# Side-chain replacements in a nanobody against a type-4 uracil-DNA glycosylase

The starting design was a 123-residue nanobody modelled against a type-4 uracil-DNA glycosylase from Pseudomonadota. Every structure and outcome below reflects a model's prediction rather than a laboratory measurement.

Target sequence: MQAMGIPVWMPKTPHPPTPSPSRGEGEQEVVLTTFTSLSPSLLPSPLEGEGLGERGSSSSCTTLSWQDLRSAVQSCTHCEISKARTHTVFGAGNQQAAWMVIGEAPGAEEDRQGEPFVGKAGQLLNNMLLAIGMPRETVYIANVLKCRPPNNRDPKPDEAAHCRGYLERQIALVNPALILVVGRIAAQNLLQTDAPLARLRGKEHRAPLSGIPVVVTYHPAYLLRQPADKRKAWQDLLFAREVFARHVPAP

Starting nanobody: QVQLVESGGGLAKPGGSLRLSCVATGTIYSFLWMGWYRQAPGKDRELVAEILSNGGIYYADSVKGRFTISRDDAKNAVYLQMSDLKSEDTAVYYCNIFARVERGGRRPTGLYWGQGTRVTVSS

The two are predicted to dock like this:
């Protein structure tokens, strides 16, 4: 986890933002149906009126139930990364959370445990969330990639594209009021932009498909190496709380 | 099904005091934060004071030293003691609560607002 965020987190070059069409690659249905599963339903469906199970999940990733989605991720072998992983890391936390926290990819500890953000960077994330009144158990935590890349290398674009459909379905099922994205790679992937992290922080963005408010901050692994920037991350978290409050209107 | 009811607003003279109360009803399991926002005519809503479940307290610079936030968990209530009132404090004051609620054996979080209580400070 830590090494993945630090060596490549810094902006590489000033680059014109690649225009992301409002119907970009993330808008297409991701056909991951090879992993449709009959897993027991241990989790309630967040979909409106579908409390009776997986009725609407039979045809595509965009309609999978929570349980079928978890099974699809757990069994996924679409990219070479699946050969090196120990466990997939689906995500963790409150399925009806008001906030989602989205990071880049599992690190060594996450791969071993099958849980997101459980290493030292994850402990810092827990403390950050607790400090702003959003304890870890009240949010949903996920990564763009569900598998640890070999040697914690950066995800390749096609690897991120394969996993994006799972992430988009998780966003639809959780339906949060705010997304907190940590780190450059996760932010650029979610927002479909090449903009450096410095230009993404301090602004309210919108997720391309869902329109959900997005706030960007530093990856916790970076903050462990550069503690001076924790003050800026704190400002980002306070800003995320302000954005959250605005999108649940007063009477 | 949480409802917030503010009270304690009204008319005050400069230098005076008011105490706002907000009582939450419904199936609250635990609070994560609670606080007060205000909205003056023609202005955006702003955070005035808040208290986190861990006891952390925030005050806007404009009220620091004059306002005190407190809570009473047994009554599901949050209070704002306003002292040394100024005309700039004239606004509708809203209670805001983020909490875990009880719902069918689940404890989802929710953000809730009261209807508001008007405070007018004038000579």
């Amino acid at each position: 986890m830590q090494a993945m965020g630090i060596p490549v987190w810094m902006p590489k070059t000033p680059h014109p933002p690649t225009p992301s069409p409002s119907r970009g690659e993330g808008e297409q249905e991701v056909v991951l149906t090879t992993f449709t599963s009959l897993s027991p339903s241990l989790l309630p469906s967040p979909l409106e009126g579908e409390g009776l199970g997986e009725r609407g999940s039979s045809s595509s990733c965009t309609t999978l139930s929570w349980q079928d989605l978890r099974s699809a991720v757990q069994s996924c072998t679409h990219c070479e990364i699946s050969k090196a992983r120990t466990h997939t890391v689906f995500g963790a936390g409150n399925q009806q959370a008001a906030w989602m926290v989205i990071g880049e990819a599992p690190g060594a500890e996450e791969d071993r445990q099958g849980e997101p953000f459980v290493g030292k960077a994850g402990q810092l994330l827990n403390n950050m969330l607790l400090a702003i009144g959003m304890p870890r158990e009240t949010v949903y935590i996920a990564n763009v990639l569900k598998c640890r890349p070999p040697n914690n290398r950066d995800p390749k674009p096609d690897e991120a594209a394969h996993c994006r459909g799972y992430l988009e379905r998780q966003i639809a099922l959780v339906n949060p009021a705010l997304i907190l994205v940590v780190g450059r790679i996760a932010a650029q992937n979610l927002l479909q932009t090449d903009a450096p992290l410095a230009r993404l922080r301090g602004k309210e963005h919108r997720a391309p498909l869902s329109g959900i408010p997005v706030v960007v901050t530093y990856h916790p692994a970076y903050l462990l190496r550069q503690p001076a920037d924790k003050r800026k991350a704190w400002q980002d978290l306070l800003f995320a709380r302000e954005v959250f409050a605005r999108h649940v209107p007063a009477p | 099904q949480v409802q917030l009811v503010e009270s304690g607003g009204g008319l005050a003279k400069p230098g005076g005091s008011l105490r706002l109360s907000c009582v939450a009803t419904g199936t609250i399991y635990s609070f994560l934060w609670m606080g007060w926002y205000r909205q003056a005519p023609g202005k955006d809503r702003e955070l005035v004071a808040e208290i986190l479940s861990n006891g952390g307290i925030y005050y806007a610079d404009s009220v620091k030293g004059r306002f005190t936030i407190s809570r009473d968990d047994a009554k599901n209530a949050v209070y704002l003691q306003m002292s040394d009132l100024k005309s700039e404090d004239t606004a509708v004051y809203y209670c805001n609560i983020f909490a875990r609620v009880e719902r069918g054996g689940r404890r989802p979080t929710g953000l809730y607002w009261g209807q508001g209580t008007r405070v007018t400070v004038s000579s």

Residues are numbered sequentially along each chain, not by an antibody scheme.

In CDR1, the binder's Leu32 rested on target Pro135 and Thr138, while Trp33 lay against target Gly133, Met134, Arg241 and Phe244. Glu50 of CDR2 formed a salt bridge with that same arginine. In CDR3, Phe98 and Leu111 shared target Phe244, and Arg100 paired with target Glu137. Framework residues, including Trp113, covered the target's C-terminal tail.

## Candidate 1: L32K

The binder's Leu32, seated on target Pro135 and Thr138, became lysine. The replacement was predicted to destabilize the complex severely, and no reliable pose emerged. A charged amine is probably a poor partner for a proline ring, even with target Glu137 nearby. The starting design remained the running best.

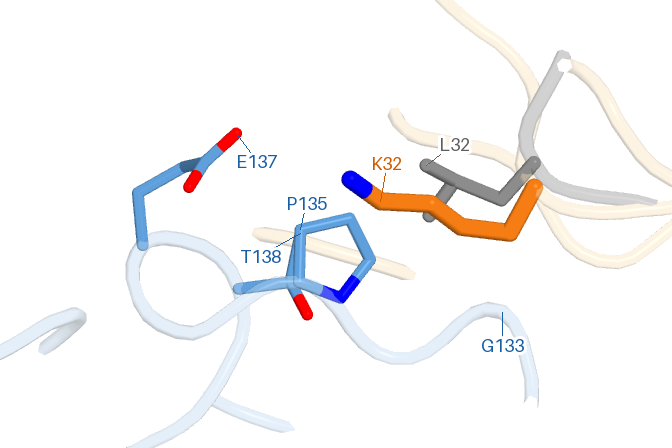
L32K overlaid on the earlier pose, with the old side chain gray, the new one orange, and target Gly133, Pro135, Glu137 and Thr138 blue. Dashes in these pictures mark polar contacts in a single prediction; the description keeps to bonds found in a majority of the models.

## Candidate 2: P108A

Pro108 in the binder's CDR3 only grazed target Asn94 and Gln96. Alanine here was predicted to stabilize the complex, making this the running best.

Ala108 touched the same residues just as lightly. Elsewhere, binder Leu111 reached target Ala245, and binder Arg45 left target Ala250. Removing the proline ring may have let the loop settle, though the contacts offer no clear explanation.

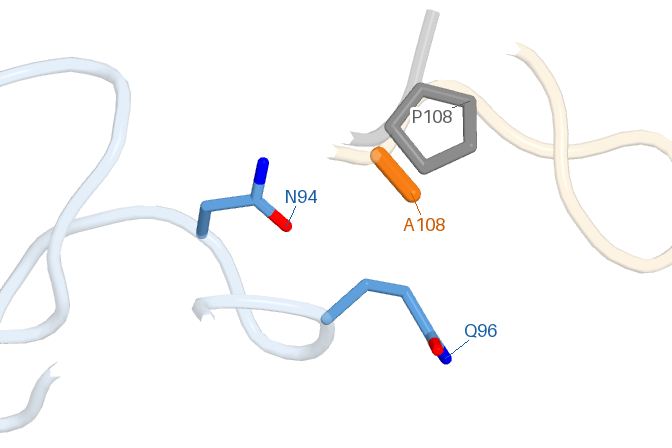
P108A beside target Asn94 and Gln96, with the old binder overlaid on the new pose.

## Candidate 3: L32V

Valine took the place of binder Leu32 over target Pro135 and Thr138. A large destabilization was predicted, with no dependable binding arrangement, so leucine stayed. Valine is nonpolar but shorter and branches next to the backbone, which suggests that this position needs reach as well as hydrophobic character.

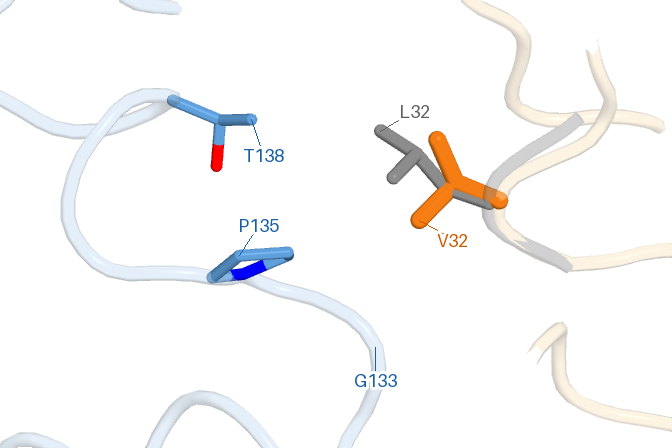
L32V overlaid on the earlier pose near target Gly133, Pro135 and Thr138.

## Candidate 4: W33Y, Y58T and R107T

Binder Trp33 contacted target Gly133, Arg241 and Phe244. Tyr58 in CDR2 lay on target Pro14, and Arg107 in CDR3 brushed target Asn94 and Gln96. Together the replacements were predicted to stabilize the complex greatly, and all three were carried forward.

Tyr33 gave up Phe244 but kept its other two contacts and added a hydrogen bond to Arg241. The backbone of Thr107 bonded to Asn94, while Thr58 had no lasting partner. Tyrosine plausibly suits this spot by offering both a flat ring and a hydroxyl, but its share of the gain was not isolated.

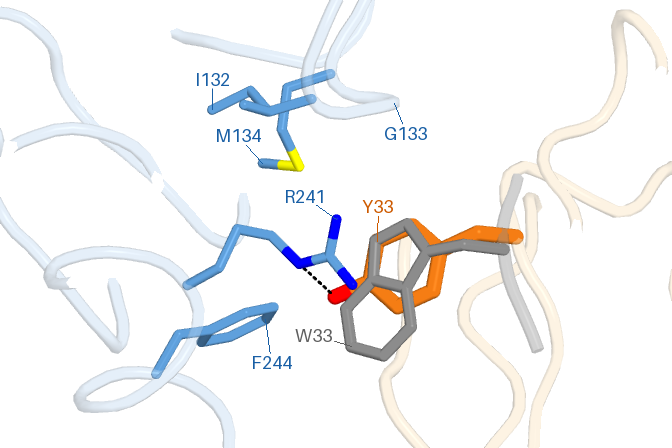
W33Y among target Ile132, Gly133, Met134, Arg241 and Phe244.

## Candidate 5: L32Y, T58F and R103I

Binder Leu32 still sat on target Pro135 and Thr138, Thr58 was unengaged, and Arg103 in CDR3 hydrogen-bonded to the backbone of target Gln96. The combination was predicted to destabilize the complex and was set aside.

Tyr32 preserved the leucine's contacts, but neither Phe58 nor Ile103 held the target. The pose moved, bringing binder Phe98 onto Thr138 and breaking the salt bridge from binder Arg100 to target Glu137. The lost polar contacts may account for the decline, since an isoleucine side chain cannot donate a hydrogen bond.

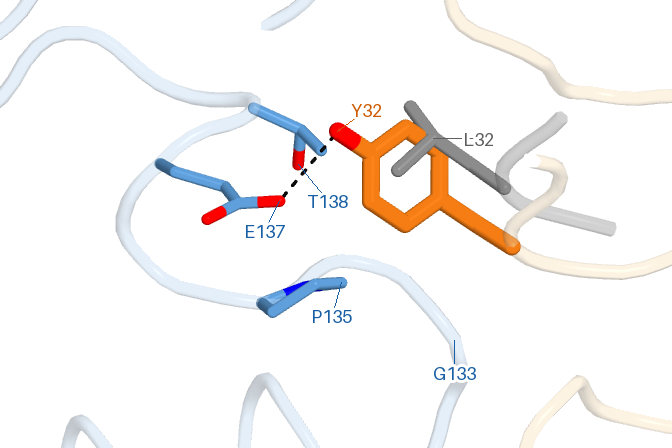
L32Y near target Gly133, Pro135, Glu137 and Thr138.

## Candidate 6: Y33Q, R106F and L111E

These replacements altered binder Tyr33, against target Gly133 and Arg241; Arg106, hydrogen-bonded to target Gln95; and Leu111, against target Phe244 and Val248. The prediction was a steep loss of stability, without a credible pose, and none was retained. Removing an aromatic ring, removing a hydrogen-bond donor and placing a carboxylate on a nonpolar patch could each have contributed.

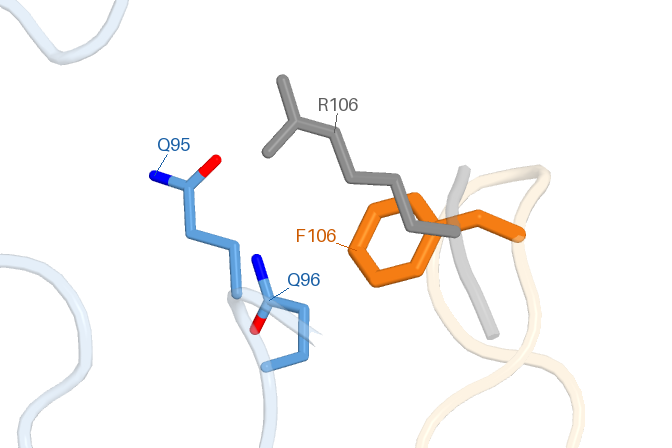
R106F overlaid on the earlier pose beside target Gln95 and Gln96.

## Candidate 7: S30R, R100L and G110R

Binder Ser30 in CDR1 and Gly110 in CDR3 had no regular partners, whereas Arg100 formed the salt bridge to target Glu137. This candidate was predicted to stabilize the complex and became the running best.

Arg30 took over the salt bridge, leaving Leu100 in faint contact with target Asn94. Arg110 bonded to the backbone of target Gln96, and binder Arg103, Thr107 and Thr109 gained hydrogen bonds to Asn94 or Gln96. The benefit may have come from this denser network, as the exposed backbone and amide side chains of a loop welcome polar partners.

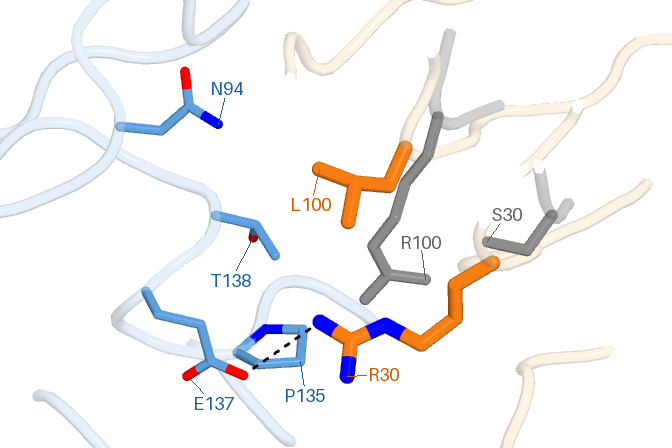
S30R and R100L with target Asn94, Pro135, Glu137 and Thr138.

## Candidate 8: G56E, T58L and F98L

In the binder's CDR2, Gly56 and Thr58 stood clear of the target, while Phe98 in CDR3 touched target Ala98, Met134 and Phe244. Replacing all three was predicted to destabilize the complex, so the running best stood.

Glu56 only skimmed target Lys12, and Leu58 found no partner. Leu98 kept Met134 and Phe244 but lost Ala98. As the pose shifted, binder Thr109 came to rest on target Ala97 and Ala98, losing its hydrogen bond to the latter and its packing on Thr138. Leucine may fill this nonpolar site less fully than phenylalanine, although it was not tested alone.

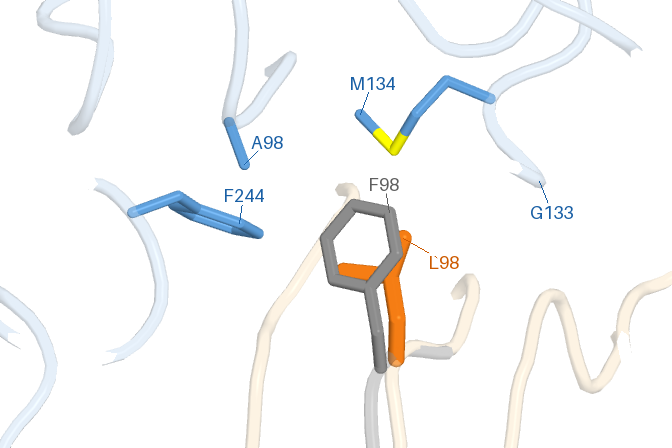
F98L among target Ala98, Gly133, Met134 and Phe244.

## Candidate 9: Y33V, L52M and A108G

Binder Tyr33 lay against target Arg241 and bonded to it, Leu52 in CDR2 lightly touched the region around target Gly133, and Ala108 rested on target Gln96. These replacements were predicted to destabilize the complex sharply and were discarded.

In the altered pose, Val33 touched Gly133 but no longer held Arg241. Met52 settled on target Ala131, Ile132 and Gly133, while Gly108 largely let go of Gln96. Hydrogen bonds from binder Arg103, Thr109 and Arg110 also disappeared. The added packing apparently could not offset the loss of the tyrosine and a looser CDR3.

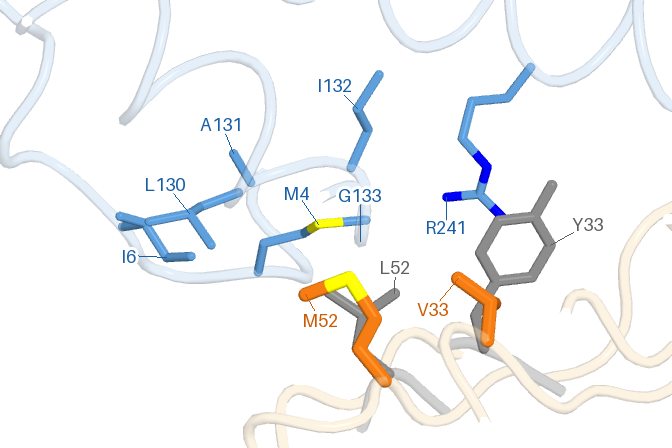
L52M and Y33V near target Leu130, Ala131, Ile132, Gly133 and Arg241.

## Candidate 10: Y33E

Glutamate alone replaced binder Tyr33, which stacked against and hydrogen-bonded to target Arg241. The complex was predicted to be far less stable, no convincing pose was found, and tyrosine was kept.

An acid beside an arginine might look attractive, but binder Glu50 had supplied that charge from the start. Together with the glutamine and valine candidates, this result suggests that position 33 needs an aromatic ring.

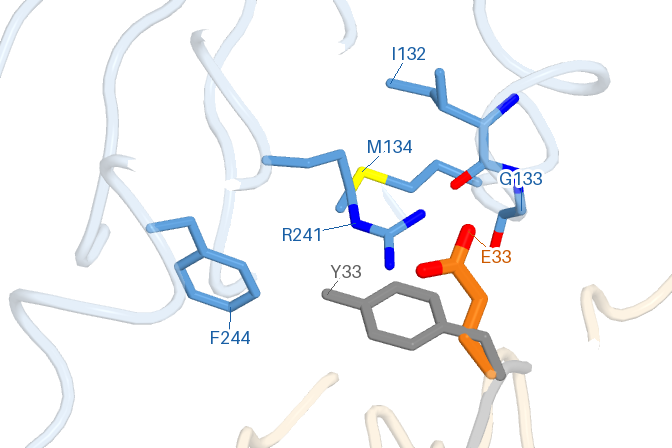
Y33E overlaid on the earlier pose near target Gly133, Met134, Arg241 and Phe244.

## Candidate 11: F31I, L32Y and N54T

Binder Phe31 in CDR1 and Asn54 in CDR2 lacked stable contacts, and Leu32 now touched only target Thr138. The trio was predicted to stabilize the complex and was adopted as the running best.

Tyr32 spanned both Pro135 and Thr138, Thr54 grazed target Leu130, and Ile31 remained free. With a shift in pose, binder Phe98 traded target Ala98 for Thr138, and binder Thr107 and Thr109 gained backbone hydrogen bonds to target Gln96 and Ala98, respectively. Aromatic rings often stack well on proline, which may have helped. However, L32Y also appeared in candidate 5, so it did not guarantee improvement.

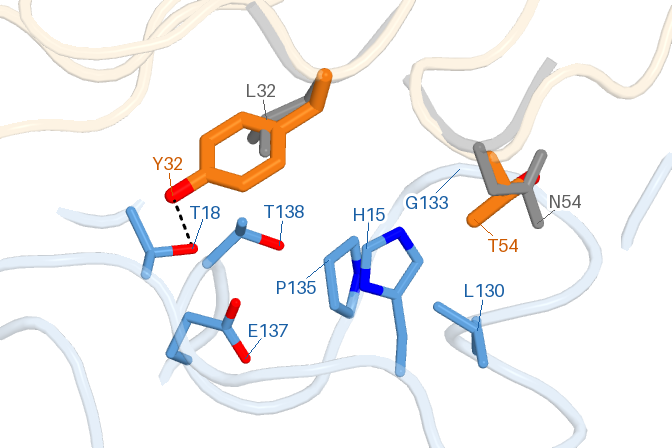
L32Y and N54T near target Leu130, Pro135 and Thr138, with the old binder overlaid on the new pose.

## Candidate 12: R103Y

Binder Arg103 lay along target Gln96 and bonded to it, partly through its own backbone. With tyrosine there, predicted stability was essentially unchanged, and the running best kept arginine. The pose shifted, and Tyr103 retained the packing without the hydrogen bonds, suggesting that those particular bonds were dispensable in this setting.

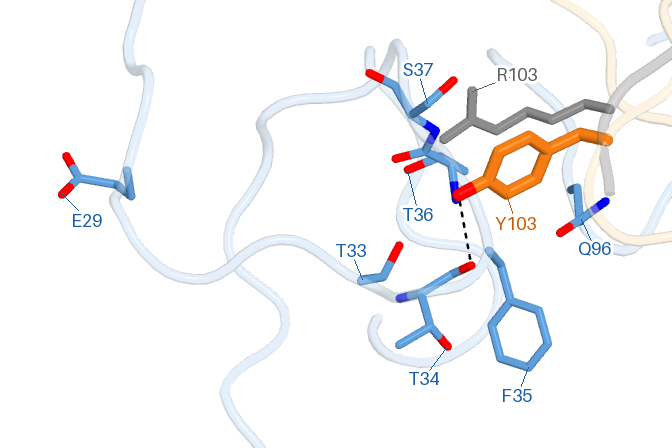
R103Y with target Gln96, Glu29 and the stretch from Thr33 to Ser37.

## Candidate 13: Y32N, L52E and R103H

Binder Tyr32 covered target Pro135 and Thr138, Leu52 rested on target Gly133, and Arg103 engaged target Gln96. Their replacement was predicted to destabilize the complex drastically, leaving no trustworthy pose, and the candidate was dropped. Small, polar asparagine and charged glutamate probably matched their largely nonpolar contacts poorly, though histidine's part is unknown.

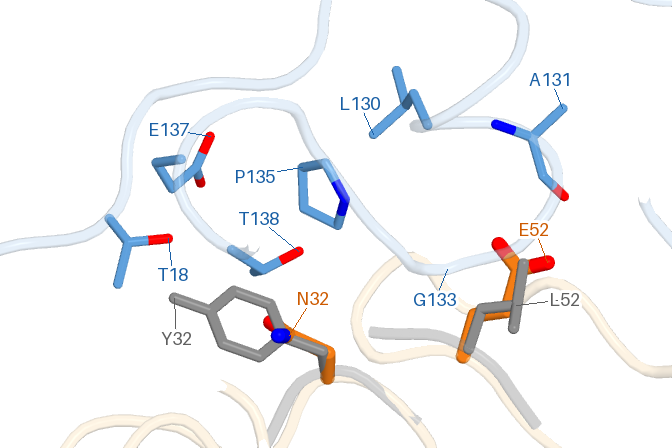
Y32N and L52E overlaid on the earlier pose near target Gly133, Pro135 and Thr138.

## Candidate 14: Y29L, R30K and T107S

Binder Tyr29 in CDR1 had no consistent contact, Arg30 by now only brushed target Glu137, and Thr107 bonded to target Asn94 and Gln96. The set was predicted to leave stability about level and was not carried forward.

Leu29 and Lys30 behaved like their predecessors. In a shifted pose, Ser107 kept only the backbone bond to Gln96, and binder Arg103 lost part of its hold on that residue. This edge of the interface seemed able to spare some hydrogen bonds.

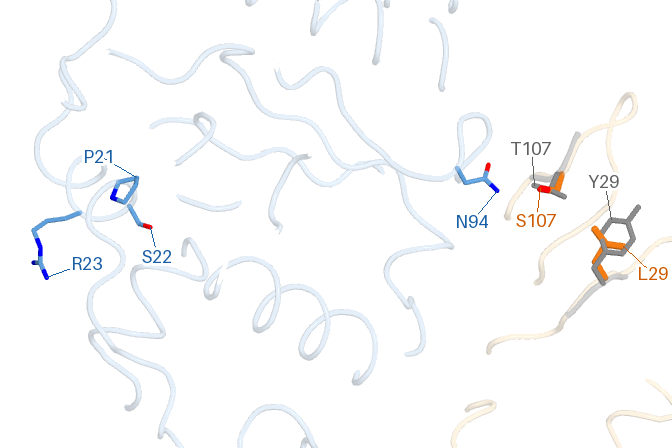
T107S and Y29L with target Pro21, Ser22, Arg23 and Asn94.

## Candidate 15: R30Y, L52I and F98W

Binder Arg30 lay loosely by target Glu137, Leu52 sat on target Gly133, and Phe98 contacted target Met134, Thr138 and Phe244. A major destabilization was predicted, with no well-defined pose, so the running best held. Tryptophan may have crowded the site, but the lost charge at position 30 or the different branching at position 52 could also be responsible.

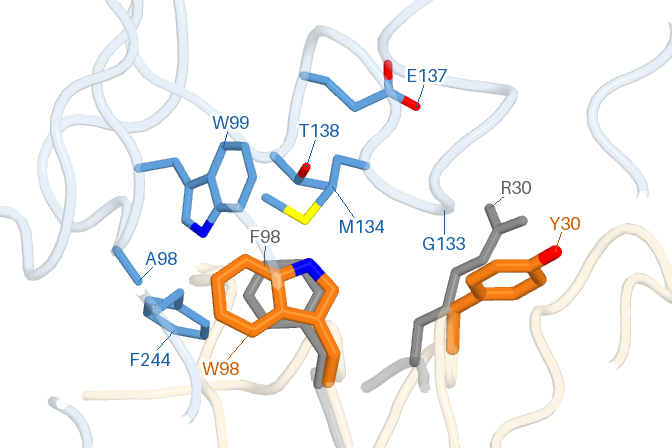
F98W and R30Y near target Met134, Glu137, Thr138 and Phe244.

## Candidate 16: L52F

Phenylalanine replaced binder Leu52 on target Gly133. It was predicted neither to stabilize nor to destabilize the complex appreciably, and leucine was retained. The pose adjusted, and Phe52 reached target Ile132 as well as Gly133. There was evidently room for a ring, but the extra contact brought no net gain.

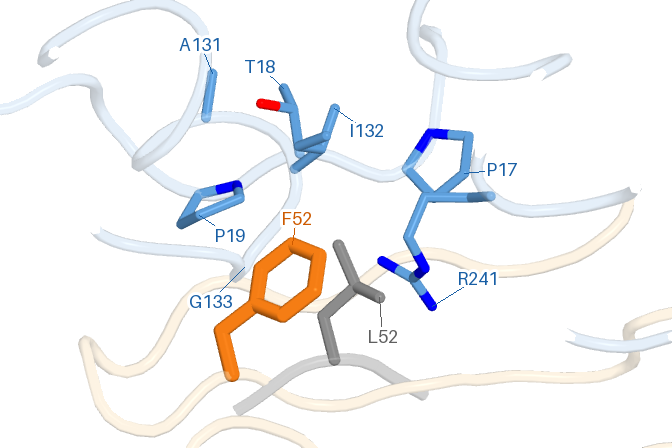
L52F near target Ala131, Ile132, Gly133 and Arg241.

## The final design

Candidate 11 was the overall best, with a confidently modelled interface and much greater predicted stability than the start. It carried S30R, F31I, L32Y, W33Y, N54T, Y58T, R100L, R107T, P108A and G110R.

Final nanobody: QVQLVESGGGLAKPGGSLRLSCVATGTIYRIYYMGWYRQAPGKDRELVAEILSTGGITYADSVKGRFTISRDDAKNAVYLQMSDLKSEDTAVYYCNIFALVERGGRTATRLYWGQGTRVTVSS

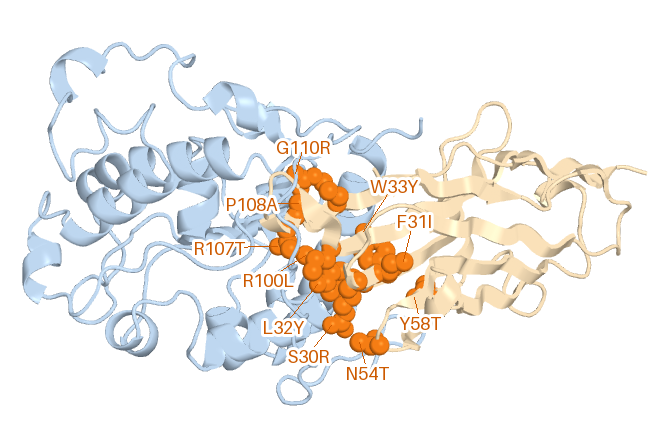
The final complex, with the target pale blue, the binder pale orange and side chains that differ from the start as orange spheres.

## What this target wants from a binder

The predictions favor tyrosine or leucine at binder position 32, over target Pro135 and Thr138, and an aromatic residue at 33, probably best tyrosine, against target Gly133 and Arg241. Binder Glu50 supplied that arginine's counter-charge, although it was never varied. Leucine or phenylalanine suited binder position 52.

Around target Met134, Phe244 and Val248, the favored designs kept the nonpolar binder residues Phe98 and Leu111, with framework Trp113 on the tail. Along the target loop from Asn94 to Ala98, they used alanine at binder position 108 and hydrogen bonds from Arg103, Thr107, Thr109 and Arg110, with some latitude at 103 and 107.

The predictions argue most directly against lysine or valine at binder position 32 and glutamate at 33. Other non-aromatic residues at 33, acids at 52 or 111, and a smaller or larger residue at 98 also warrant caution, though these were tried only alongside other replacements.